# Mutating a minibinder against UPF0102 protein CD630_12710

The target, UPF0102 protein CD630_12710: MNNKEKGDFGEKVAVNYLLSKGAKILEKNYRLKIGEIDIIAKMEDEIIFVEVKSRSNIKFGYPCESVSFKKRKKIIGVASYYIIKNNLNNTPIRFDVIEVYLLEKRINHIMNAF

The starting minibinder, 92 residues long: QEIVDEFLIAERESRRRRRRRNDRRRREFSRFQRVFRAVRAKVLRRKGRRKDLSRDEKEEIYLSLARYLRRLSDDDDVDDLIERIRRLLLGD

The site has two main parts. In one, the binder's strand pairs with the target strand running from K105 to M111, while nearby side chains rest on the target helix bearing F9, V13 and Y17. In the other, the binder's helices cover a second target helix, bearing I76, Y81 and I84, and binder residues 27–36 meet the stretch from target L88 to I93. Target lysines K33 and K74 lie beside acidic binder residues.

All structures here are computed, as is every judgment that a mutation strengthens, weakens or preserves binding; nothing is measured. Each round mutates the parent sequence, meaning the best design so far.

## Round 1: V4→A/S14→G/F32→W/R84→L

V4 touches target N16 and Y17, and S14 makes a backbone hydrogen bond with target M111. On the binder's helices, F32 meets target S80 and I84, and R84 meets target L32 and Y81.

In terms of predicted binding, this set is a step backward from the parent sequence. The variant cannot be placed reliably on the target, so no contact explains the loss.

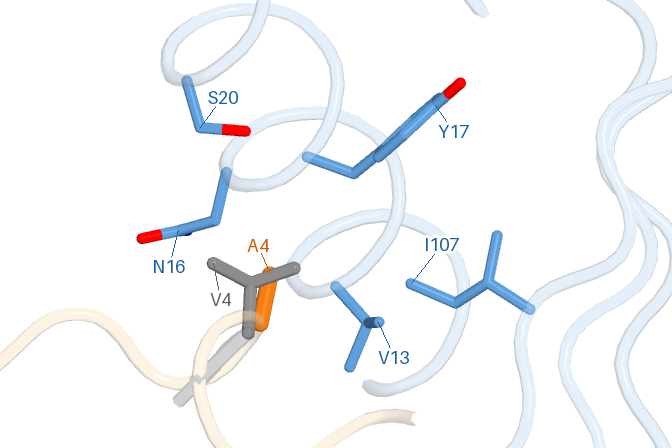
V4→A, with the old side chain in gray, the new one in orange, and target residues including N16 and Y17 in blue. The close-ups each come from a single predicted structure, whose polar contacts are dashed; only those that persist from model to model count as bonds in the text.

## Round 2: E6→M/R17→V/E28→A/L88→F

E6 forms a salt bridge with target K105, R17 hydrogen-bonds to target N112, and E28 pairs its backbone with target I93. L88, in helix 4, lies against target Y81, I84 and K85.

With these mutations, the binder is predicted to hold the target far less firmly. No dependable binding geometry emerges, though giving up two polar side-chain interactions may contribute.

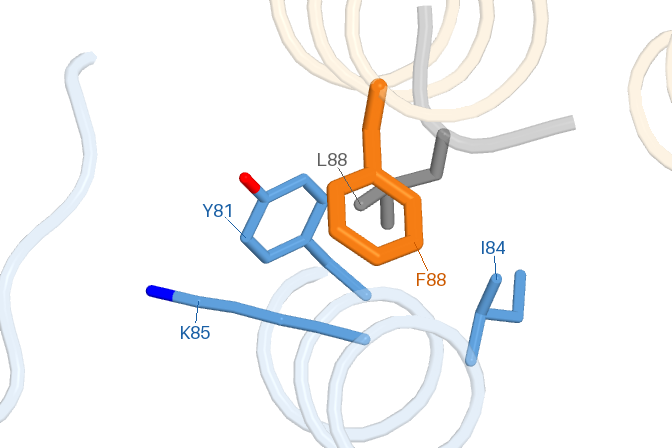
L88→F beside target Y81, I84 and K85.

## Round 3: Q33→H/D77→E

Q33, in helix 2, sits among target I83, N89 and I93 and hydrogen-bonds to the target backbone at L88 and T91. D77 touches target K33 and I34.

For this variant, computed affinity falls sharply, and its placement is uncertain. A histidine ring may be unable to reproduce the hydrogen bonds of glutamine's flexible amide, but the longer acid could also matter.

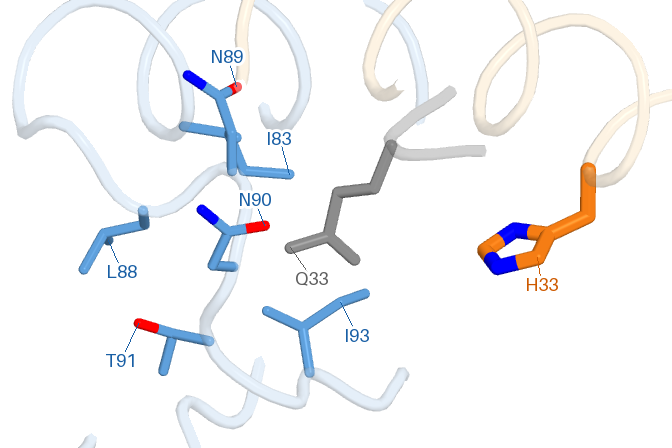
Q33→H laid onto the parent's pose, near target L88, N89 and T91.

## Round 4: I3→V/F7→Y/A10→R/F32→Y

I3 touches target F9, and F7 nestles among target V13, V100 and K105 through I107. A10 pairs with the target backbone at I107 and H109, while F32 covers target S80 and I84.

Predicted binding takes a large step backward. Burying two new hydroxyl groups could be costly, but without a trustworthy complex that remains a guess.

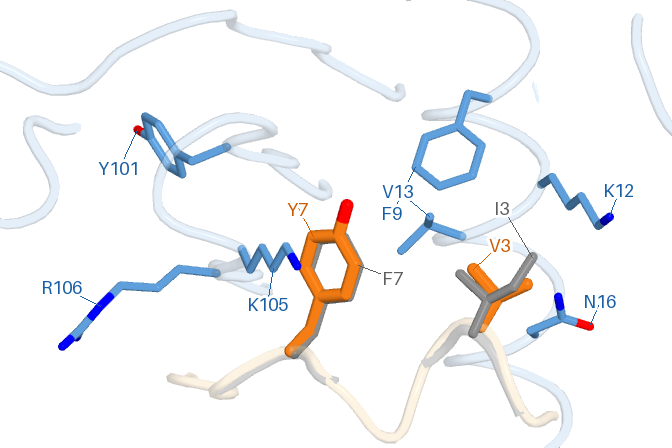
F7→Y and I3→V near target F9, V13, K105 and R106.

## Round 5: E6→D/F29→Y/R37→I/D75→N

E6 and D75 form salt bridges with target K105 and K74, respectively. F29 rests on target N90 and T91, and R37 grazes target N89 and N90.

The mutated binder is expected to hold the target less firmly. D6 only brushes target K105, and the other three new residues make no lasting contact. Binder F32 and Y68 gain contact with target I76, but F32 leaves target I84. Shortening one acid and neutralizing the other plausibly hurts by removing both salt bridges.

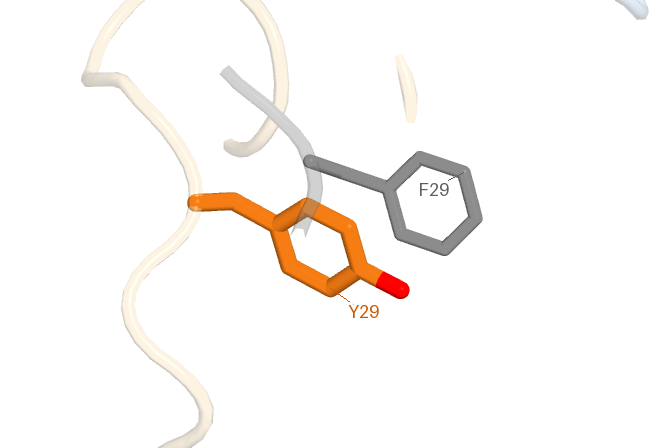
F29→Y, with the parent laid onto the new pose and no target residue close enough to draw.

## Round 6: F32→L/L72→M

F32 lies on target S80 and I84, and L72, in helix 3, touches I76 of the same target helix.

Modelled affinity drops steeply relative to the parent sequence, and no clear bound arrangement appears. Both replacements are hydrophobic, which suggests that shape matters at one or both positions.

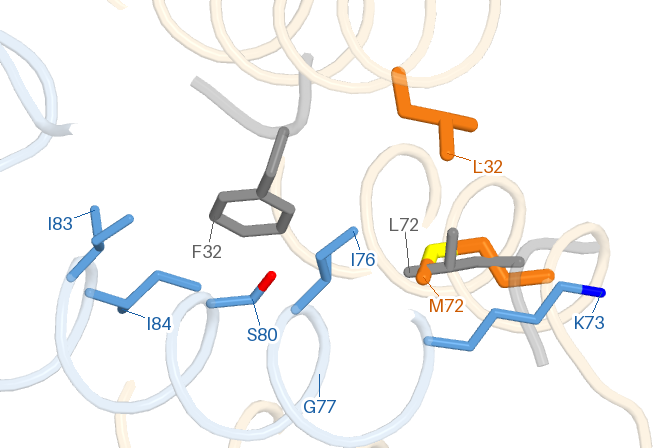
F32→L and L72→M laid onto the parent's pose, by target I76, S80 and I84.

## Round 7: E28→S/L81→F

E28 makes a backbone hydrogen bond with target I93. L81, in helix 4, fits against target G77 and Y81.

For predicted binding, the pair is a major setback, leaving the complex unresolved. Glycine lets a neighboring helix approach closely, so phenylalanine may crowd the space over target G77, although its effect is not isolated.

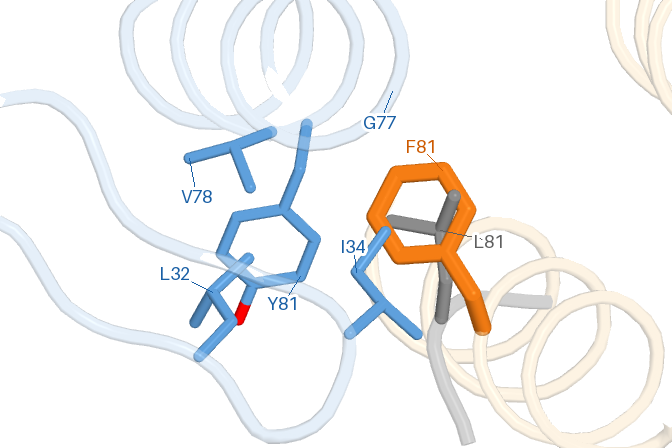
L81→F near target I34, G77 and Y81.

## Round 8: E13→K/F29→W

E13, on the strand, hydrogen-bonds to target N112. F29 lies along the target loop at N90 and T91.

With this pair, the binder's predicted hold is much weaker. The charge reversal or the larger ring could be responsible; the structure is too uncertain to tell.

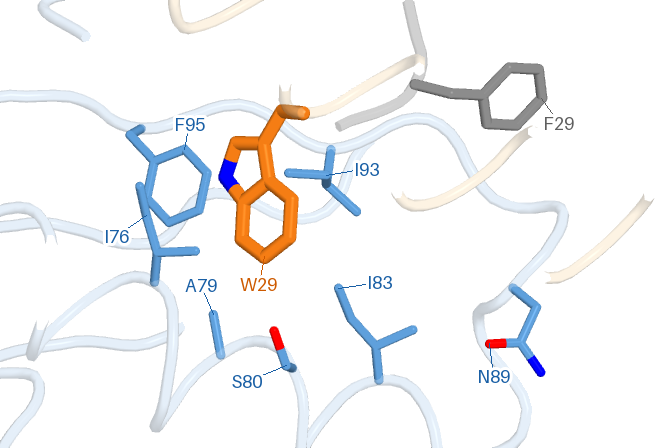
F29→W laid onto the parent's pose, with target I83, N89 and I93.

## Round 9: I9→V/Q33→H

I9 reaches from the strand to target Y17 and I107. Q33 hydrogen-bonds to the target backbone at L88 and T91.

For this variant, expected affinity falls a long way, with no reliable placement. Histidine at binder position 33 now appears in two large losses with different partners, which casts suspicion on it without clearing the smaller valine.

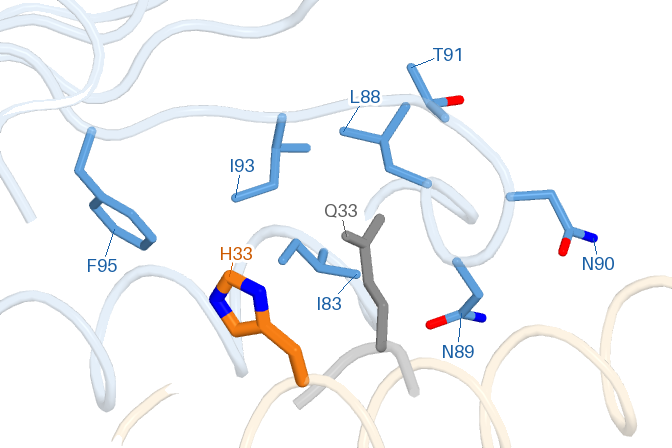
Q33→H laid onto the parent's pose, among target I83, L88, T91 and I93.

## Round 10: V4→A/D80→K

V4 contacts target N16 and Y17, while D80, in helix 4, lies against target K33.

In computed binding, this is a large step backward, and the new contacts cannot be established. Alanine offers less packing surface, and the added lysine may repel target K33.

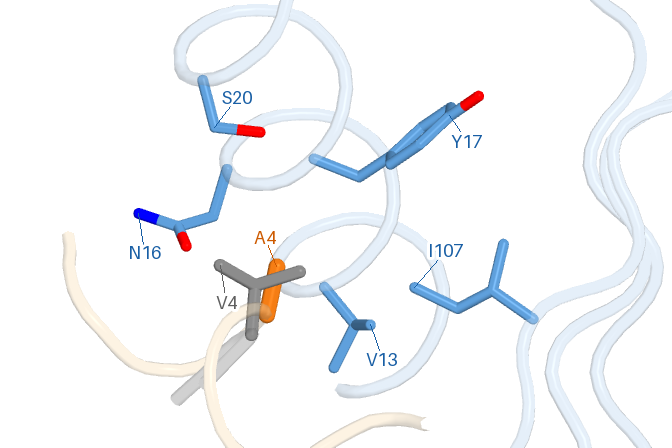
V4→A beside target V13, N16 and Y17.

## Round 11: A10→F/E11→D/E28→Q/S30→A

A10 pairs with target I107 and H109. E11 hydrogen-bonds to target Y17 and forms a salt bridge with target K21. E28 and S30 both meet target I93.

So mutated, the binder is predicted to grip far less firmly, and it finds no convincing position. Aspartate may fall short of glutamate's partners, or the added ring may disturb strand pairing.

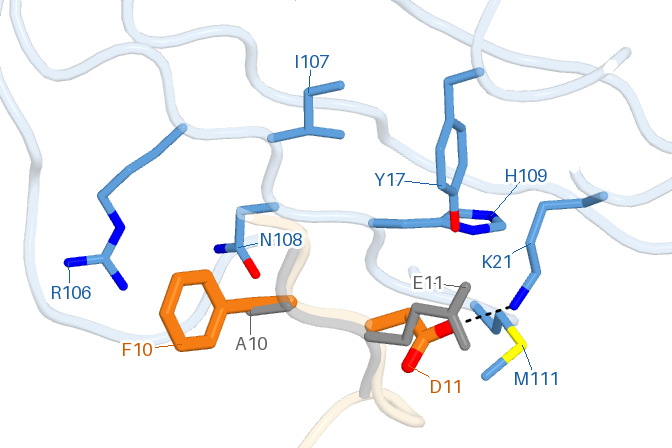
A10→F and E11→D with target Y17, K21, I107 and H109.

## Round 12: Q33→E/R37→G/L69→K/D77→T

Q33 bonds to the target loop's backbone, and D77 touches target K33 and I34. R37 only skims target N89 and N90, as L69 does target S80.

Predicted affinity falls markedly, with no dependable complex to inspect. Glutamate lacks glutamine's side-chain hydrogen-bond donor, and glycine could loosen helix 2; either might contribute.

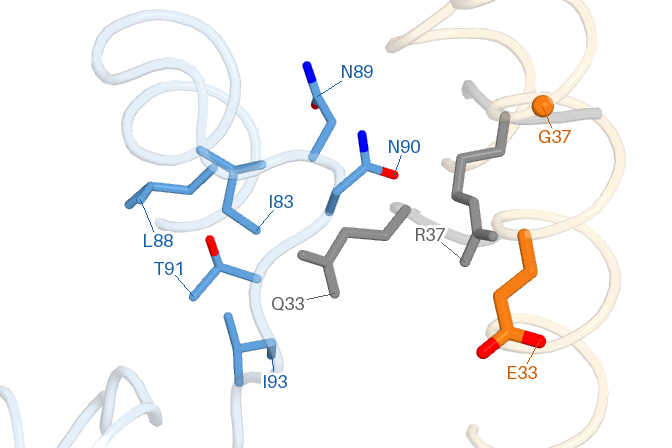
Q33→E and R37→G laid onto the parent's pose, along target L88 through T91.

## Round 13: R17→Q/F36→Q/L72→D/D75→Q

R17 hydrogen-bonds to target N112, F36 touches target N89, L72 touches target I76, and D75 forms a salt bridge with target K74.

In terms of modelled binding, the set is a step down. Q36 now meets target I93, but the other three new residues keep no steady contact. Binder Y68 and R71 gain hydrogen bonds to target K73, while F29 and S30 lose their packing. The gains apparently do not cover the losses.

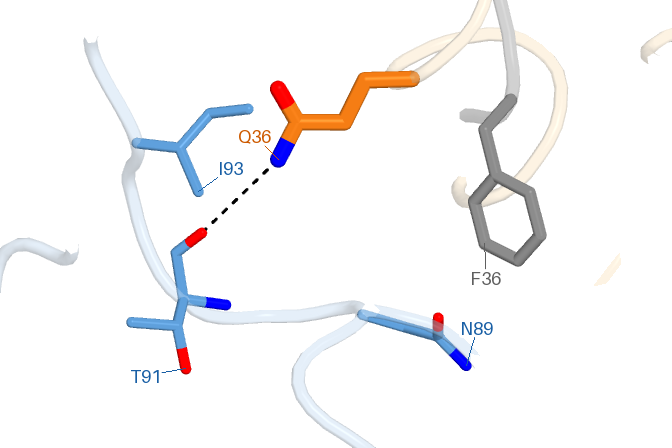
F36→Q near target N89, T91 and I93, with the parent laid onto the new pose.

## Round 14: Q1→A/F7→N/F29→M/L88→Y

Q1 grazes target N16, and F7 sits between target V13 and the paired target strand. F29 contacts target N90 and T91, and L88 contacts target Y81, I84 and K85.

With these four, the computed hold on the target is far looser. The binding geometry is too doubtful to say why, and the starting design remains the parent sequence.

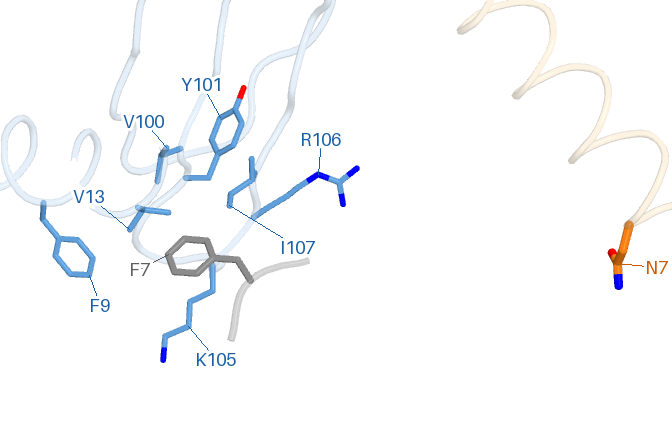
F7→N laid onto the parent's pose, among target V13, V100 and I107.

## Round 15: S73→L/R84→M

S73, in the loop between helices 3 and 4, scarcely reaches target I34. R84 lies against target L32 and Y81.

For this variant, predicted affinity rises greatly, and it becomes the parent sequence. L73 settles against target K73 and G77, while M84 keeps the contact with target Y81. Leucine probably adds nonpolar packing where serine offers little, and methionine may suit the aromatic ring without bringing a charge, but their shares cannot be separated. The gain comes despite lost contacts from binder V4 to target Y17 and from F7 and L8 to target I107.

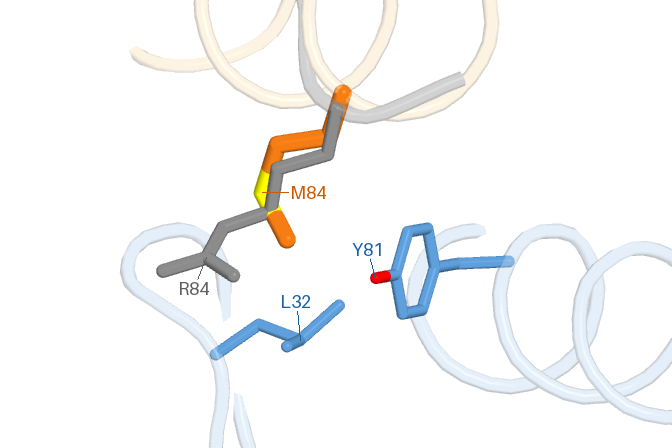
R84→M beside target L32 and Y81.

## Round 16: L8→K/L72→D

In the new parent sequence, L8 has no persistent target contact, and L72 only brushes target K73 and I76.

For expected binding, this pair is a step backward. K8 pairs its backbone with target K105 and I107, and D72 touches target F69 and forms a salt bridge with target K73. However, the binder shifts, and its residues 27–29 lose contacts with target P92, I93 and N90. Those losses may outweigh the new bonds.

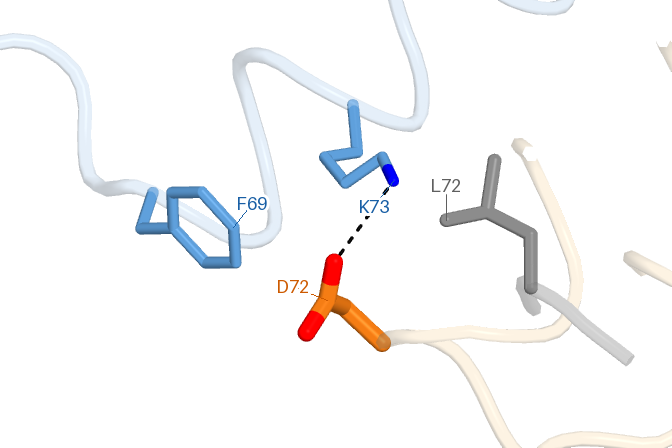
L72→D near target F69 and K73, with the parent laid onto the new pose.

## Round 17: F29→Y/Q33→V

F29 covers target N90, T91 and P92. Q33 touches target I83 and I93 and hydrogen-bonds to the target backbone at L88 and T91.

With both mutations, the binder is predicted to hold much less firmly. It shifts, putting Y29 on target I83 and I93 and V33 on target N89, while R27, E28 and S30 lose contacts. Valine cannot make glutamine's side-chain hydrogen bonds, which may be what keeps this region aligned.

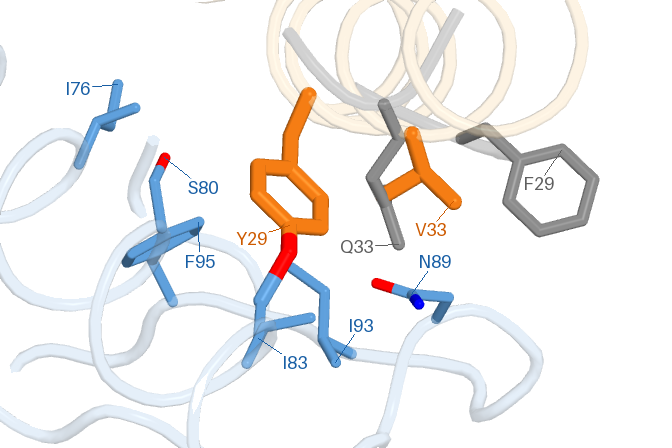
F29→Y and Q33→V near target I83, N89 and I93, with the parent laid onto the new pose.

## Round 18: F7→Q/L72→V

F7 contacts target F9, V13, V100, L102, K105 and R106. L72 lightly touches target K73 and I76.

Computed affinity stays about level, and the parent sequence is kept. The binder shifts, Q7 makes no lasting contact, and V72 just reaches target K73. The contacts do not explain why losing so well-surrounded a ring costs so little.

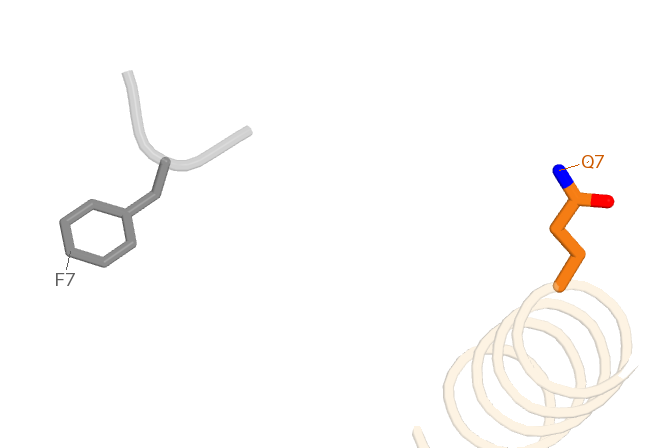
F7→Q, with the parent laid onto the new pose and no target residue near enough to show.

## Round 19: R12→V/F29→Y/L88→V/L89→F

R12 has no stable target contact in this parent sequence, and F29 covers target N90 through P92. L88 meets target Y81, I84 and K85, and L89 meets target I84.

In terms of predicted binding, this set is an improvement, and it is carried forward. V12 pairs with the target backbone at H109 and M111, and L8 regains its bond to target I107. Y29 keeps the loop packing and adds a hydrogen bond to the backbone of target N90. V88 and F89 retain their predecessors' partners.

Valine's preference for strands may steady the pairing. Tyrosine's new bond may help too, but F29→Y also appears in two losing variants, so any benefit seems to depend on context.

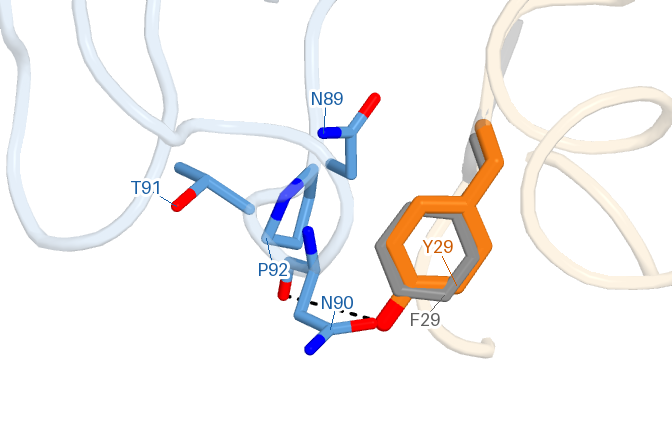
F29→Y against target N89, N90, T91 and P92.

## The best design and what the target wants

The best design overall: QEIVDEFLIAEVESRRRRRRRNDRRRREYSRFQRVFRAVRAKVLRRKGRRKDLSRDEKEEIYLSLARYLRRLLDDDDVDDLIEMIRRVFLGD

It carries R12→V/F29→Y/S73→L/R84→M/L88→V/L89→F and is predicted to bind far better than the start, with a confidently modelled interface.

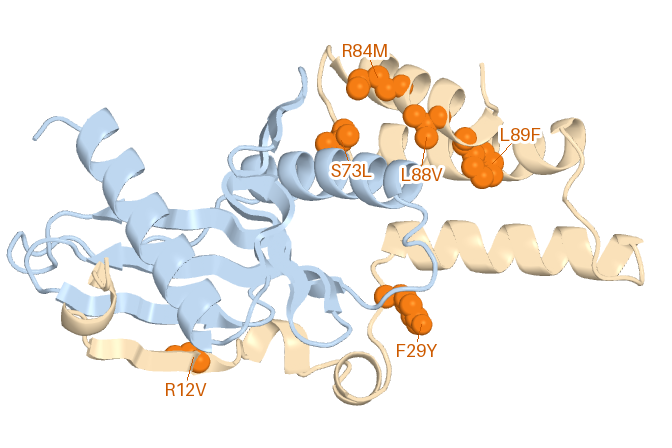
The final complex, with the target in pale blue, the binder in pale orange, and side chains that differ from the start as orange spheres.

Because every round combines mutations, the preferences of single positions are inferences. Along the target strand, the predictions favor backbone pairing through binder positions 8, 10, 12 and 14, with strand-friendly valine at 12. Binder V4, F7 and I9 supply nonpolar packing alongside, though F7 is replaceable in at least one setting.

At the target loop, they favor glutamine at binder position 33, whose amide bonds to the target backbone; every variant replacing it fares far worse. Phenylalanine or tyrosine at 29 covers the same loop.

On the target helix from K73 to K85, they favor fitted hydrophobic side chains: binder F32, L73, L81, M84, I85, V88 and F89. Around the edges, they favor keeping binder E6, E11, D75 and D77 opposite target K105, K21, K74 and K33, respectively.

The predictions caution against shortening or neutralizing those acids, placing lysine at binder position 80 or aspartate at 72, and putting aromatic rings at 81 or 88. They also disfavor gaining a local bond at the price of pulling binder residues 27–33 away from their partners on the target.